# Designing a nanobody against thioredoxin domain-containing protein 17

The target is thioredoxin domain-containing protein 17 from Atta, and the binder is a nanobody. Every structure and outcome here is a computer prediction, with nothing measured at the bench.

Target sequence: MVPSIERRYVQGYEKFLEITNLGSPEQPNYVLFTGTKLPDTGKSWCSDCVEAEPFIETGFADAPQGTILLTVEVGNRAFWKDPNCPFRTNRCTRLKVLPTLVKWRTEKRLEGDQLLNSDLIEMLLSDVDAD

Starting nanobody: QVQLVESGGGLVQPGGSLRLSCAASGFTISDYLMSWVRQAPGEGFEWVSSITDTGYVVDGDSAKGRFTTSRDDAKNTLYLQMSNLQPEDTGVYYCATEGFGYYPKGLDSWGQGTQVTVSS

The two are predicted to dock like this:
Amino acid sequence: MVPSIERRYVQGYEKFLEITNLGSPEQPNYVLFTGTKLPDTGKSWCSDCVEAEPFIETGFADAPQGTILLTVEVGNRAFWKDPNCPFRTNRCTRLKVLPTLVKWRTEKRLEGDQLLNSDLIEMLLSDVDAD
Amino acid sequence: QVQLVESGGGLVQPGGSLRLSCAASGFTISDYLMSWVRQAPGEGFEWVSSITDTGYVVDGDSAKGRFTTSRDDAKNTLYLQMSNLQPEDTGVYYCATEGFGYYPKGLDSWGQGTQVTVSS
């Protein structure tokens, strides 16, 4: 079994903007915002993000070949908890909670404990938009 | 109708400075993410910088330490102040607005660009 999707990883708001700007040749189909992984454990400081990982992984296992999932590590806990965090304050992202999974360039997203619900993830991934 | 018009480009010597302007009409620039993007002859597009609706500026590698992005909300105008220009900065500079989810679909717009040429 070969993974059918392309996974990309960036850290921080700068790299998020760099990879998603209008001039970029390859836009993601989905963006997952998550807490940054700790070097000593390899796991995110965000326990809700860690809890959601297997549900997200299972959901994307059946995604169409060529699907691009961009994982954005938003930063450490202190950065995320700052009320001026650009991921929270900018209207383009306006995050309220981690994890958040966005169908990129649409208004559709799943937030927090919705990502523990396999049916909701399946619905988000099966929703067809014109390319 | 949405319109973005860049100006302020020109011929400048290495080490020189230019200030680019992007006049917007048909929408309020402070409601959206605005970006500067450039294209050298025969190259792909390179992201230069962005300013978010809240005024947070993010610079690409080419802009750090040399270029300053700002906006004047009263004039509905985006600016790029460029300093210490080098020949590799030669290209057409575009301003753009991007839609993400809740932004109105179709607001992804580019201006026609302004030429910057850095040559001795």
């Amino acid at each position: 079994m070969v993974p059918s999707i392309e996974r990309r990883y960036v850290q921080g708001y700068e790299k998020f903007l760099e990879i998603t700007n209008l001039g970029s040749p390859e836009q993601p189909n989905y963006v997952l915002f998550t807490g940054t992984k700790l070097p000593d454990t390899g796991k995110s400081w965000c326990s809700d993000c860690v809890e959601a990982e297997p549900f997200i992984e299972t959901g994307f296992a059946d995604a169409p070949q060529g699907t691009i999932l961009l994982t954005v590590e938003v930063g450490n806990r202190a950065f995320w908890k700052d009320p001026n965090c650009p991921f929270r304050t900018n209207r383009c992202t306006r995050l309220k909670v981690l994890p958040t999974l966005v169908k990129w360039r649409t208004e559709k997203r799943l937030e927090g404990d919705q990502l523990l619900n396999s049916d909701l993830i399946e619905m988000l991934l099966s929703d067809v938009d014109a390319d | 109708q949405v319109q973005l018009v860049e100006s302020g480009g020109g011929l400048v010597q290495p080490g020189g400075s230019l200030r680019l302007s992007c006049a917007a009409s048909g929408f309020t620039i402070s409601d959206y993410l605005m970006s500067w993007v450039r294209q050298a002859p025969g190259e792909g597009f390179e992201w230069v910088s962005s300013i978010t609706d809240t005024g947070y500026v993010v610079d690409g590698d080419s802009a750090k330490g040399r270029f300053t992005t700002s906006r004047d909300d009263a004039k509905n105008t985006l600016y790029l102040q460029m300093s210490n220009l080098q020949p590799e900065d030669t290209g057409v500079y575009y301003c753009a607005t991007e839609g993400f989810g809740y932004y109105p679909k179709g607001l992804d717009s580019w201006g026609q660009g302004t030429q910057v040429t850095v040559s001795s």

Numbering runs sequentially along each chain, without an antibody scheme. All mutations are in the nanobody.

The starting design lays its framework residue Trp47 and CDR2 residue Val58 against the target helix carrying Tyr13, Glu14, Leu17 and Glu18. Nanobody Asp31 and Asp53 form salt bridges with target Arg91. CDR3 spreads over neighboring loops, reaching target Leu22, Cys92, Arg94 and Arg105.

1. The first mutant combines p.Ser50Ile and p.Tyr56Lys in CDR2 with p.Phe100Trp in CDR3. Ser50 grazes target Leu17, Tyr56 rests on target Tyr13 and Pro86, and Phe100 meets target Cys92 and Trp104. This variant probably binds far worse than the starting design, according to the prediction. It has no reliable placement, so its contacts cannot explain why. Added bulk or the loss of an aromatic ring could each be responsible.

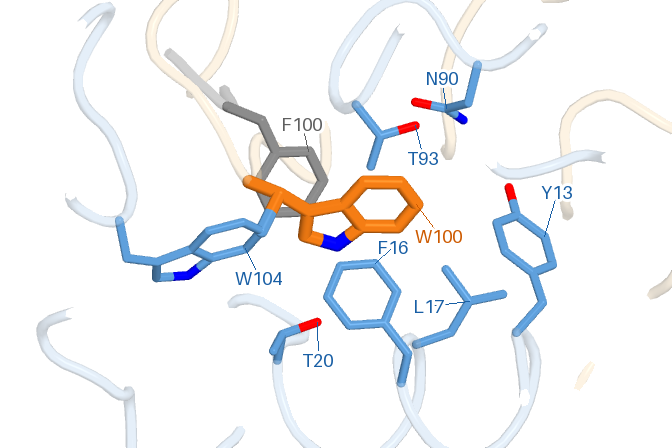
The p.Phe100Trp site, with the old side chain in gray, the new one in orange and target residues including Leu17, Asn90 and Trp104 in blue. Only one of the repeated predictions is pictured each time, with dashes for its possible hydrogen bonds; the discussion ignores those that don't recur across predictions.

2. Next come p.Thr52Gln in CDR2 and p.Glu98Gln and p.Gly101Pro in CDR3. Thr52 touches target Tyr13 and hydrogen-bonds to Asn90, Glu98 contacts target Asn21 and Leu22, and Gly101 skims target Arg105 through Glu107. Predicted recognition improves over the starting design, and all three are carried forward. Gln52 hydrogen-bonds to target Tyr13 and the Pro86 backbone, Gln98 stays against target Leu22, and Pro101 settles on target Thr106. Glutamine's longer reach and proline's rigidity may both help, though their effects cannot be separated.

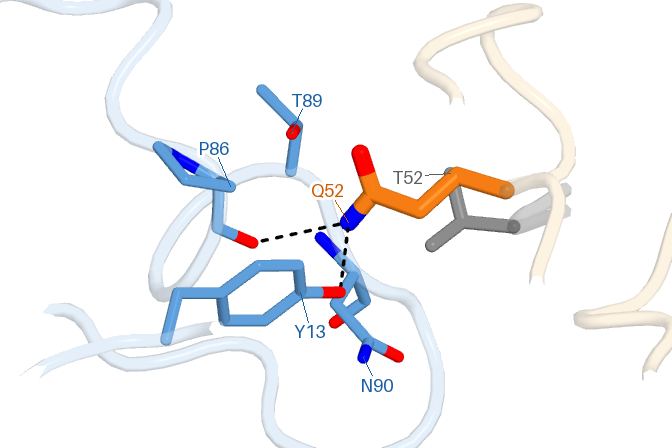
The p.Thr52Gln site with target Tyr13, Pro86, Thr89 and Asn90.

3. This mutant carries p.Asp31Gly in CDR1, p.Asp53Asn in CDR2 and p.Phe100Leu in CDR3. Asp31 now only brushes target Arg91, Asp53 lies against it, and Phe100 contacts target Trp104 and Arg105. Together the mutations greatly weaken predicted binding and are dropped. Asn53 only grazes target Thr89, Leu100 finds no steady partner, and nanobody Tyr102 leaves target Arg91 and Arg94. The hold around that arginine-bearing loop appears to loosen.

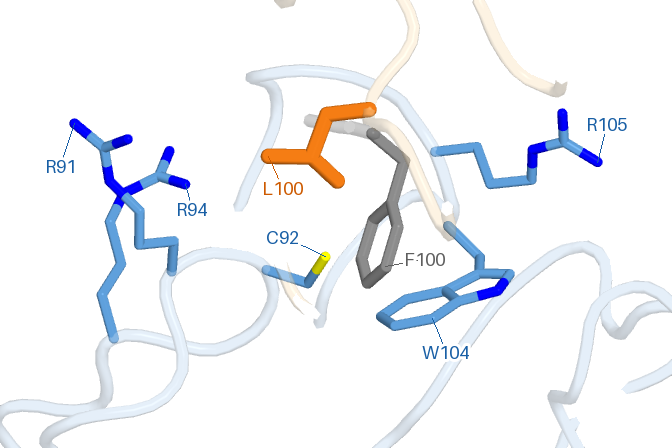
The p.Phe100Leu site with target Arg91, Cys92, Trp104 and Arg105.

4. Here p.Asp53Asn is paired with p.Phe100Pro, again replacing residues that touch target Arg91, and Trp104 and Arg105, respectively. The result is predicted to grip more firmly and becomes the best design so far. Asn53 hydrogen-bonds to the backbone of target Thr89 and Arg91, Pro100 leans on that arginine, and nanobody Gly99 gains a backbone hydrogen bond to target Arg105. Asparagine can donate hydrogen bonds where aspartate cannot, and consecutive prolines may steady CDR3. Since mutant 3 also has Asn53, its value seems to depend on the residues around it.

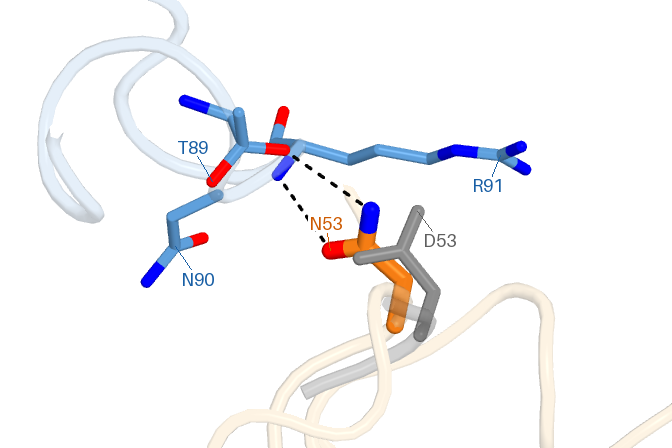
The p.Asp53Asn site with target Thr89, Asn90 and Arg91.

5. The mutations p.Asn53Asp and p.Pro101Gly restore two starting residues. Asn53 bonds to the target backbone at Thr89 and Arg91, while Pro101 sits against target Arg105 and Thr106. If tested, this mutant is expected to come out behind the best design so far, so it is set aside. Asp53 still touches target Arg91 but lacks the backbone bonds, and Gly101 only skims target Glu107. Losing a donor and loosening the loop are both plausible costs.

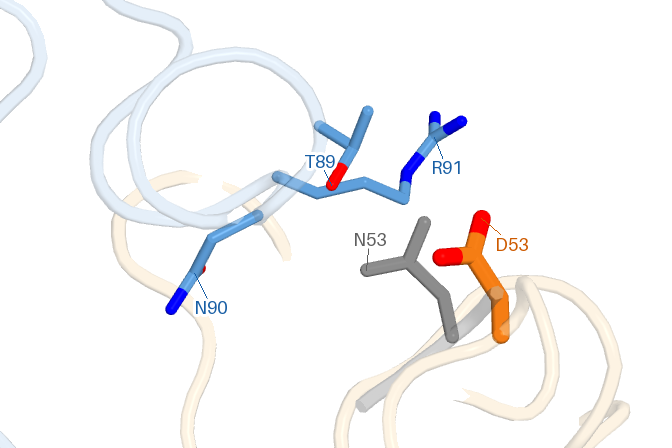
The p.Asn53Asp site with target Thr89, Asn90 and Arg91.

6. Both p.Pro100Leu and p.Asp108Glu fall in CDR3. Pro100 contacts target Arg91, and Asp108 touches target Leu22 while forming a salt bridge with Arg105. Predicted binding is sharply diminished, and neither is kept. Glu108 preserves both interactions, but Leu100 moves to target Cys92 and nanobody Gly99 loses its bond to target Arg105. That suggests a change in loop shape, although the longer acid cannot be cleared of blame.

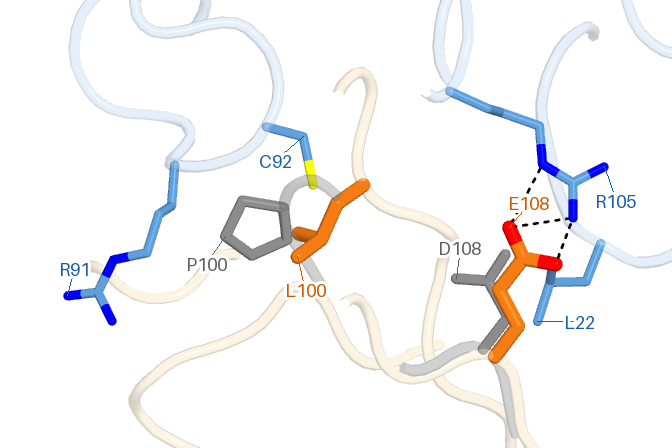
The p.Pro100Leu and p.Asp108Glu sites with target Leu22, Arg91, Cys92 and Arg105.

7. Aromatic rings arrive with p.Gln52Phe and p.Asp108Tyr. Gln52 hydrogen-bonds to target Tyr13, Thr89 and the Pro86 backbone, and Asp108 pairs with target Arg105. The variant is predicted to bind far worse and is discarded. No dependable pose emerges, so the reason is a chemical guess: phenylalanine cannot make glutamine's hydrogen bonds, and tyrosine lacks the charge for a salt bridge.

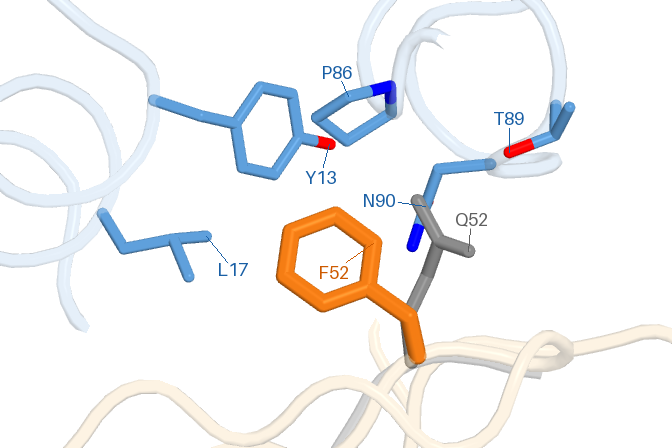
The p.Gln52Phe site with target Tyr13, Pro86, Thr89 and Asn90.

8. This mutant joins p.Gln52Thr, p.Asn53Asp and p.Pro101Val. The two CDR2 amides bond to target Tyr13 and the stretch from Pro86 to Arg91, while Pro101 rests on target Arg105 and Thr106. Modelled recognition is much poorer, and the best design so far stands. Thr52 reaches only target Asn90, and Asp53 keeps the backbone bond to target Arg91 but not Thr89. Val101 makes a backbone bond with target Cys92 and touches target Val102 and Trp104, while nanobody Gly99 lets go of target Arg105. The new contacts apparently fail to repay the lost ones.

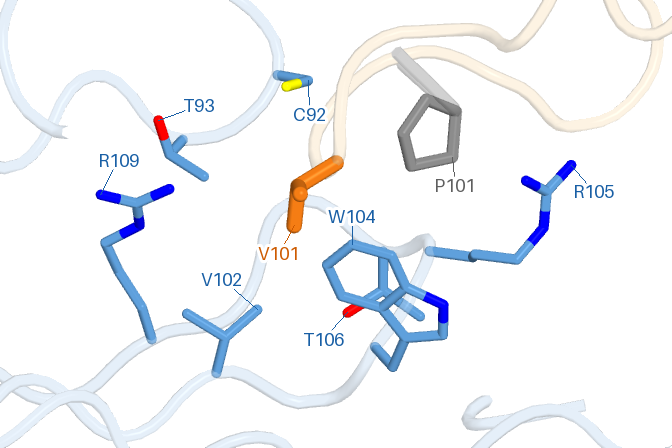
The p.Pro101Val site, with the old binder laid onto the new pose, near target Cys92, Trp104, Arg105 and Thr106.

9. Next are p.Ile29Leu in CDR1 and p.Ala96Thr at the base of CDR3. Ile29 has no steady target contact, and Ala96 just brushes target Leu22. The pair strengthens predicted binding, giving a new best design so far. Leu29 and Thr96 touch the target as little as their predecessors. Elsewhere, nanobody Tyr102 regains target Arg94, and Gln52 loses its bond to the target Pro86 backbone. These contacts do not clearly explain the gain, which may come from how the loops are supported.

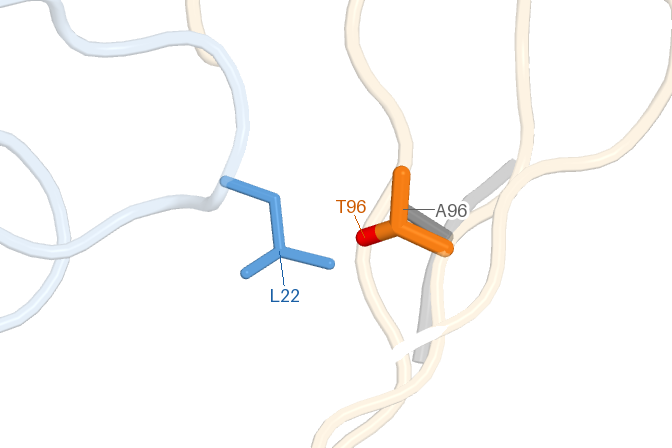
The p.Ala96Thr site with target Leu22.

10. The mutations p.Leu33Val and p.Thr96Tyr shrink one side chain and enlarge another. Leu33, in CDR1, lies against target Leu17, and Thr96 grazes target Leu22. They yield a binder expected to grip much less firmly, and both are dropped. Val33 contacts target Asn90 instead, and Tyr96 meets target Asn21 and Leu22. In CDR2, Gln52 loses its bond to target Thr89 and Asn53 its bond to the target Arg91 backbone. Reshaping these positions may pull CDR2 out of alignment.

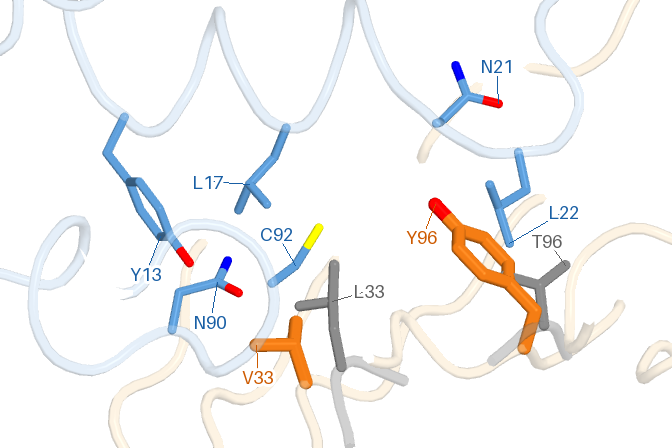
The p.Leu33Val and p.Thr96Tyr sites with target Leu17, Asn21, Leu22 and Asn90.

11. Two polar groups leave CDR3 with p.Gln98Leu and p.Tyr102Phe. Gln98 hydrogen-bonds to the target Thr20 backbone and touches Leu22, while Tyr102 contacts target Arg94 and Glu107. This mutant is predicted to finish far behind the best design so far and goes no further. Leu98 makes only glancing contacts, Phe102 trades target Glu107 for Cys92, and nanobody Gly99 and Pro101 both lose target Arg105. The polar groups may help position the loop.

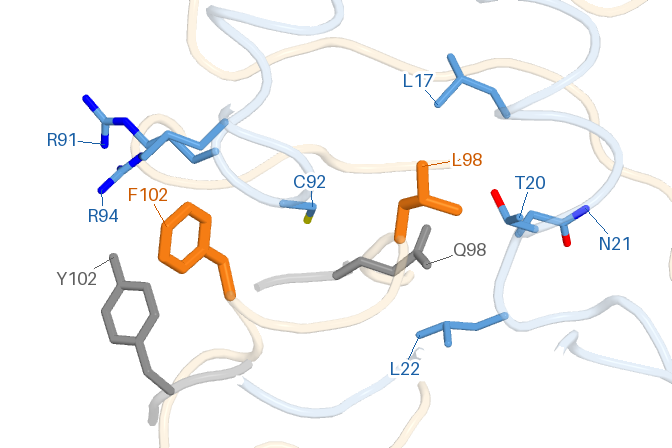
The p.Gln98Leu and p.Tyr102Phe sites with target Thr20, Leu22, Cys92 and Arg94.

12. Now p.Leu33Arg accompanies p.Gly99Ala. Leu33 touches target Leu17, and the Gly99 backbone bonds to target Arg105. Computed binding is greatly diminished, so neither is retained. The mutant cannot be placed with confidence, leaving the cause open. Arginine would bring a charge to a hydrophobic contact, and alanine may disfavor a backbone shape that glycine allows.

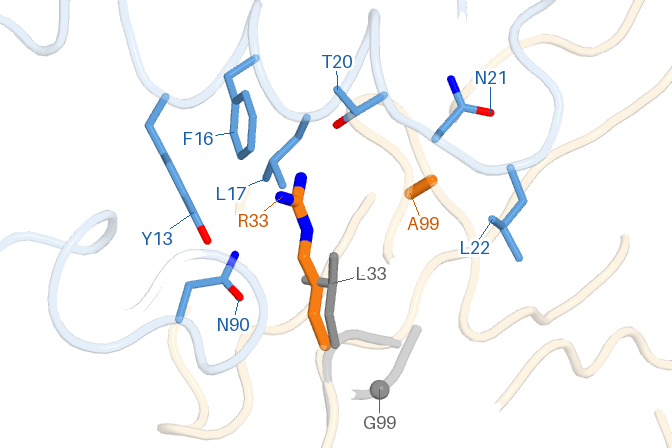
The p.Leu33Arg and p.Gly99Ala variant laid onto the earlier design's pose, near target Tyr13, Leu17, Thr20 and Leu22.

13. The pair p.Gln52Thr and p.Pro101Val returns, this time with Asn53 intact. Gln52 bonds to target Tyr13, Thr89 and the Asn90 backbone, and Pro101 contacts target Arg105 and Thr106. The prediction is for far worse binding, and the pair is rejected. There is no trustworthy pose to interpret, but keeping Asn53 does not appear enough to offset these two changes.

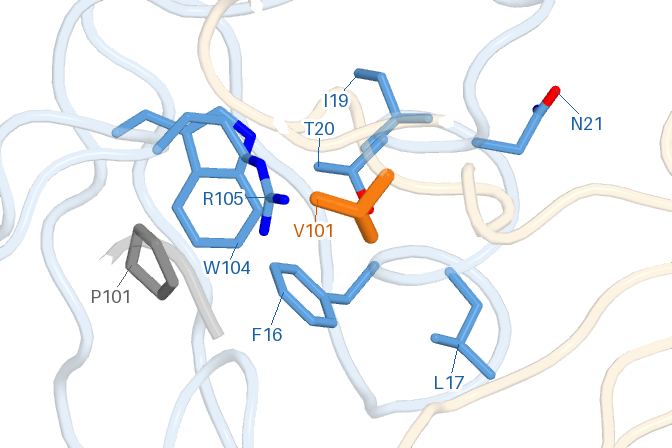
The p.Pro101Val site, with the variant laid onto the earlier design's pose, near target Thr20, Trp104 and Arg105.

14. This mutant has p.Tyr56Arg and p.Pro100Val. Tyr56 rests on target Tyr13 and Pro86, and Pro100 on target Arg91. Predicted recognition is much poorer, leaving the best design so far unchanged. The binder's position is again uncertain. As in mutant 1, a flexible positive side chain may be a poor substitute for a ring at position 56, though both mutants also alter position 100.

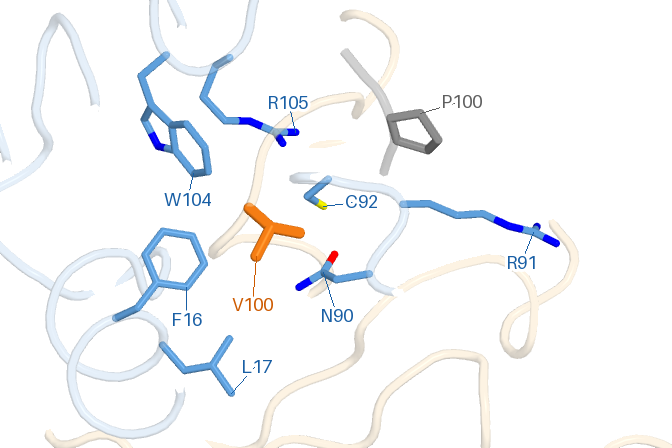
The p.Pro100Val site, with the variant laid onto the earlier design's pose, near target Asn90, Arg91, Cys92 and Trp104.

15. The mutations p.Gln52Thr and p.Pro101Gly put back starting residues. They replace the glutamine bonded to target Tyr13, Thr89 and Asn90 and the proline against target Arg105 and Thr106. They greatly weaken predicted binding and are not kept. The pose shifts: Thr52 touches target Tyr13 without hydrogen bonding, and Gly101 only brushes target Trp104 and Arg105. Nanobody Tyr32 picks up target Arg91 while Asp31 loses its salt bridge there. The glutamine, the proline or both probably help fix the binder's orientation.

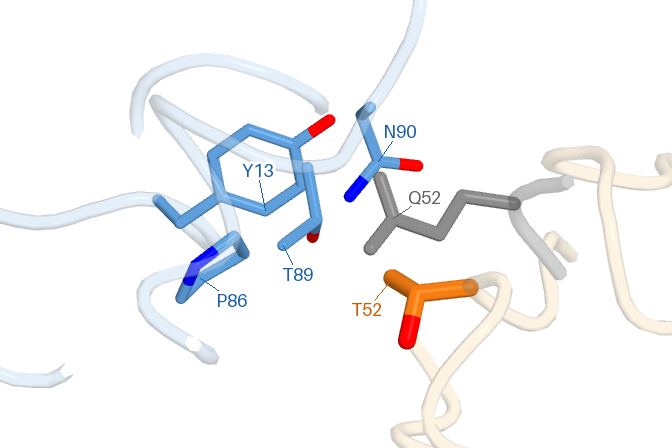
The p.Gln52Thr site with target Tyr13, Pro86, Thr89 and Asn90.

The best design overall is mutant 9, which has a confidently modelled interface and is predicted to bind far better than the start. It carries p.Ile29Leu, p.Thr52Gln, p.Asp53Asn, p.Ala96Thr, p.Glu98Gln, p.Phe100Pro and p.Gly101Pro.

Final nanobody: QVQLVESGGGLVQPGGSLRLSCAASGFTLSDYLMSWVRQAPGEGFEWVSSIQNTGYVVDGDSAKGRFTTSRDDAKNTLYLQMSNLQPEDTGVYYCTTQGPPYYPKGLDSWGQGTQVTVSS

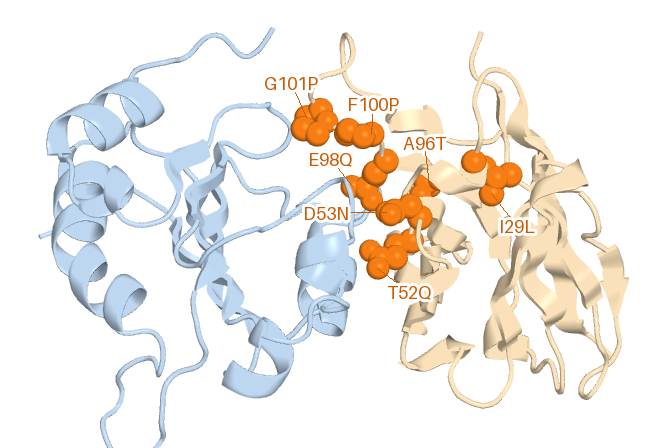
The final complex, with the target in pale blue, the nanobody in pale orange and side chains that differ from the start as orange spheres.

What does this target want from a binder? The predictions favor hydrophobic and aromatic side chains along its Tyr13 and Leu17 helix, supplied by nanobody Leu33, Trp47, Tyr56 and Val58. They favor neutral amides at binder positions 52 and 53 to hydrogen-bond with target Tyr13 and the Thr89 to Arg91 stretch. Nanobody Asp31, Lys64 and Asp108 supply complementary charges for target Arg91, Glu14 and Arg105, respectively.

In CDR3, the favored arrangement is Gln98 bonded to the target Thr20 backbone, Gly99 bonded to target Arg105, prolines at 100 and 101, and Tyr102 against target Arg94 and Glu107. The predictions disfavor mutants that strip these polar groups, replace the prolines, put a positive charge at 33 or 56, or add an aromatic ring at 52, 96 or 108. Because every mutant changes several residues, these preferences are firmer for the combinations than for any single position.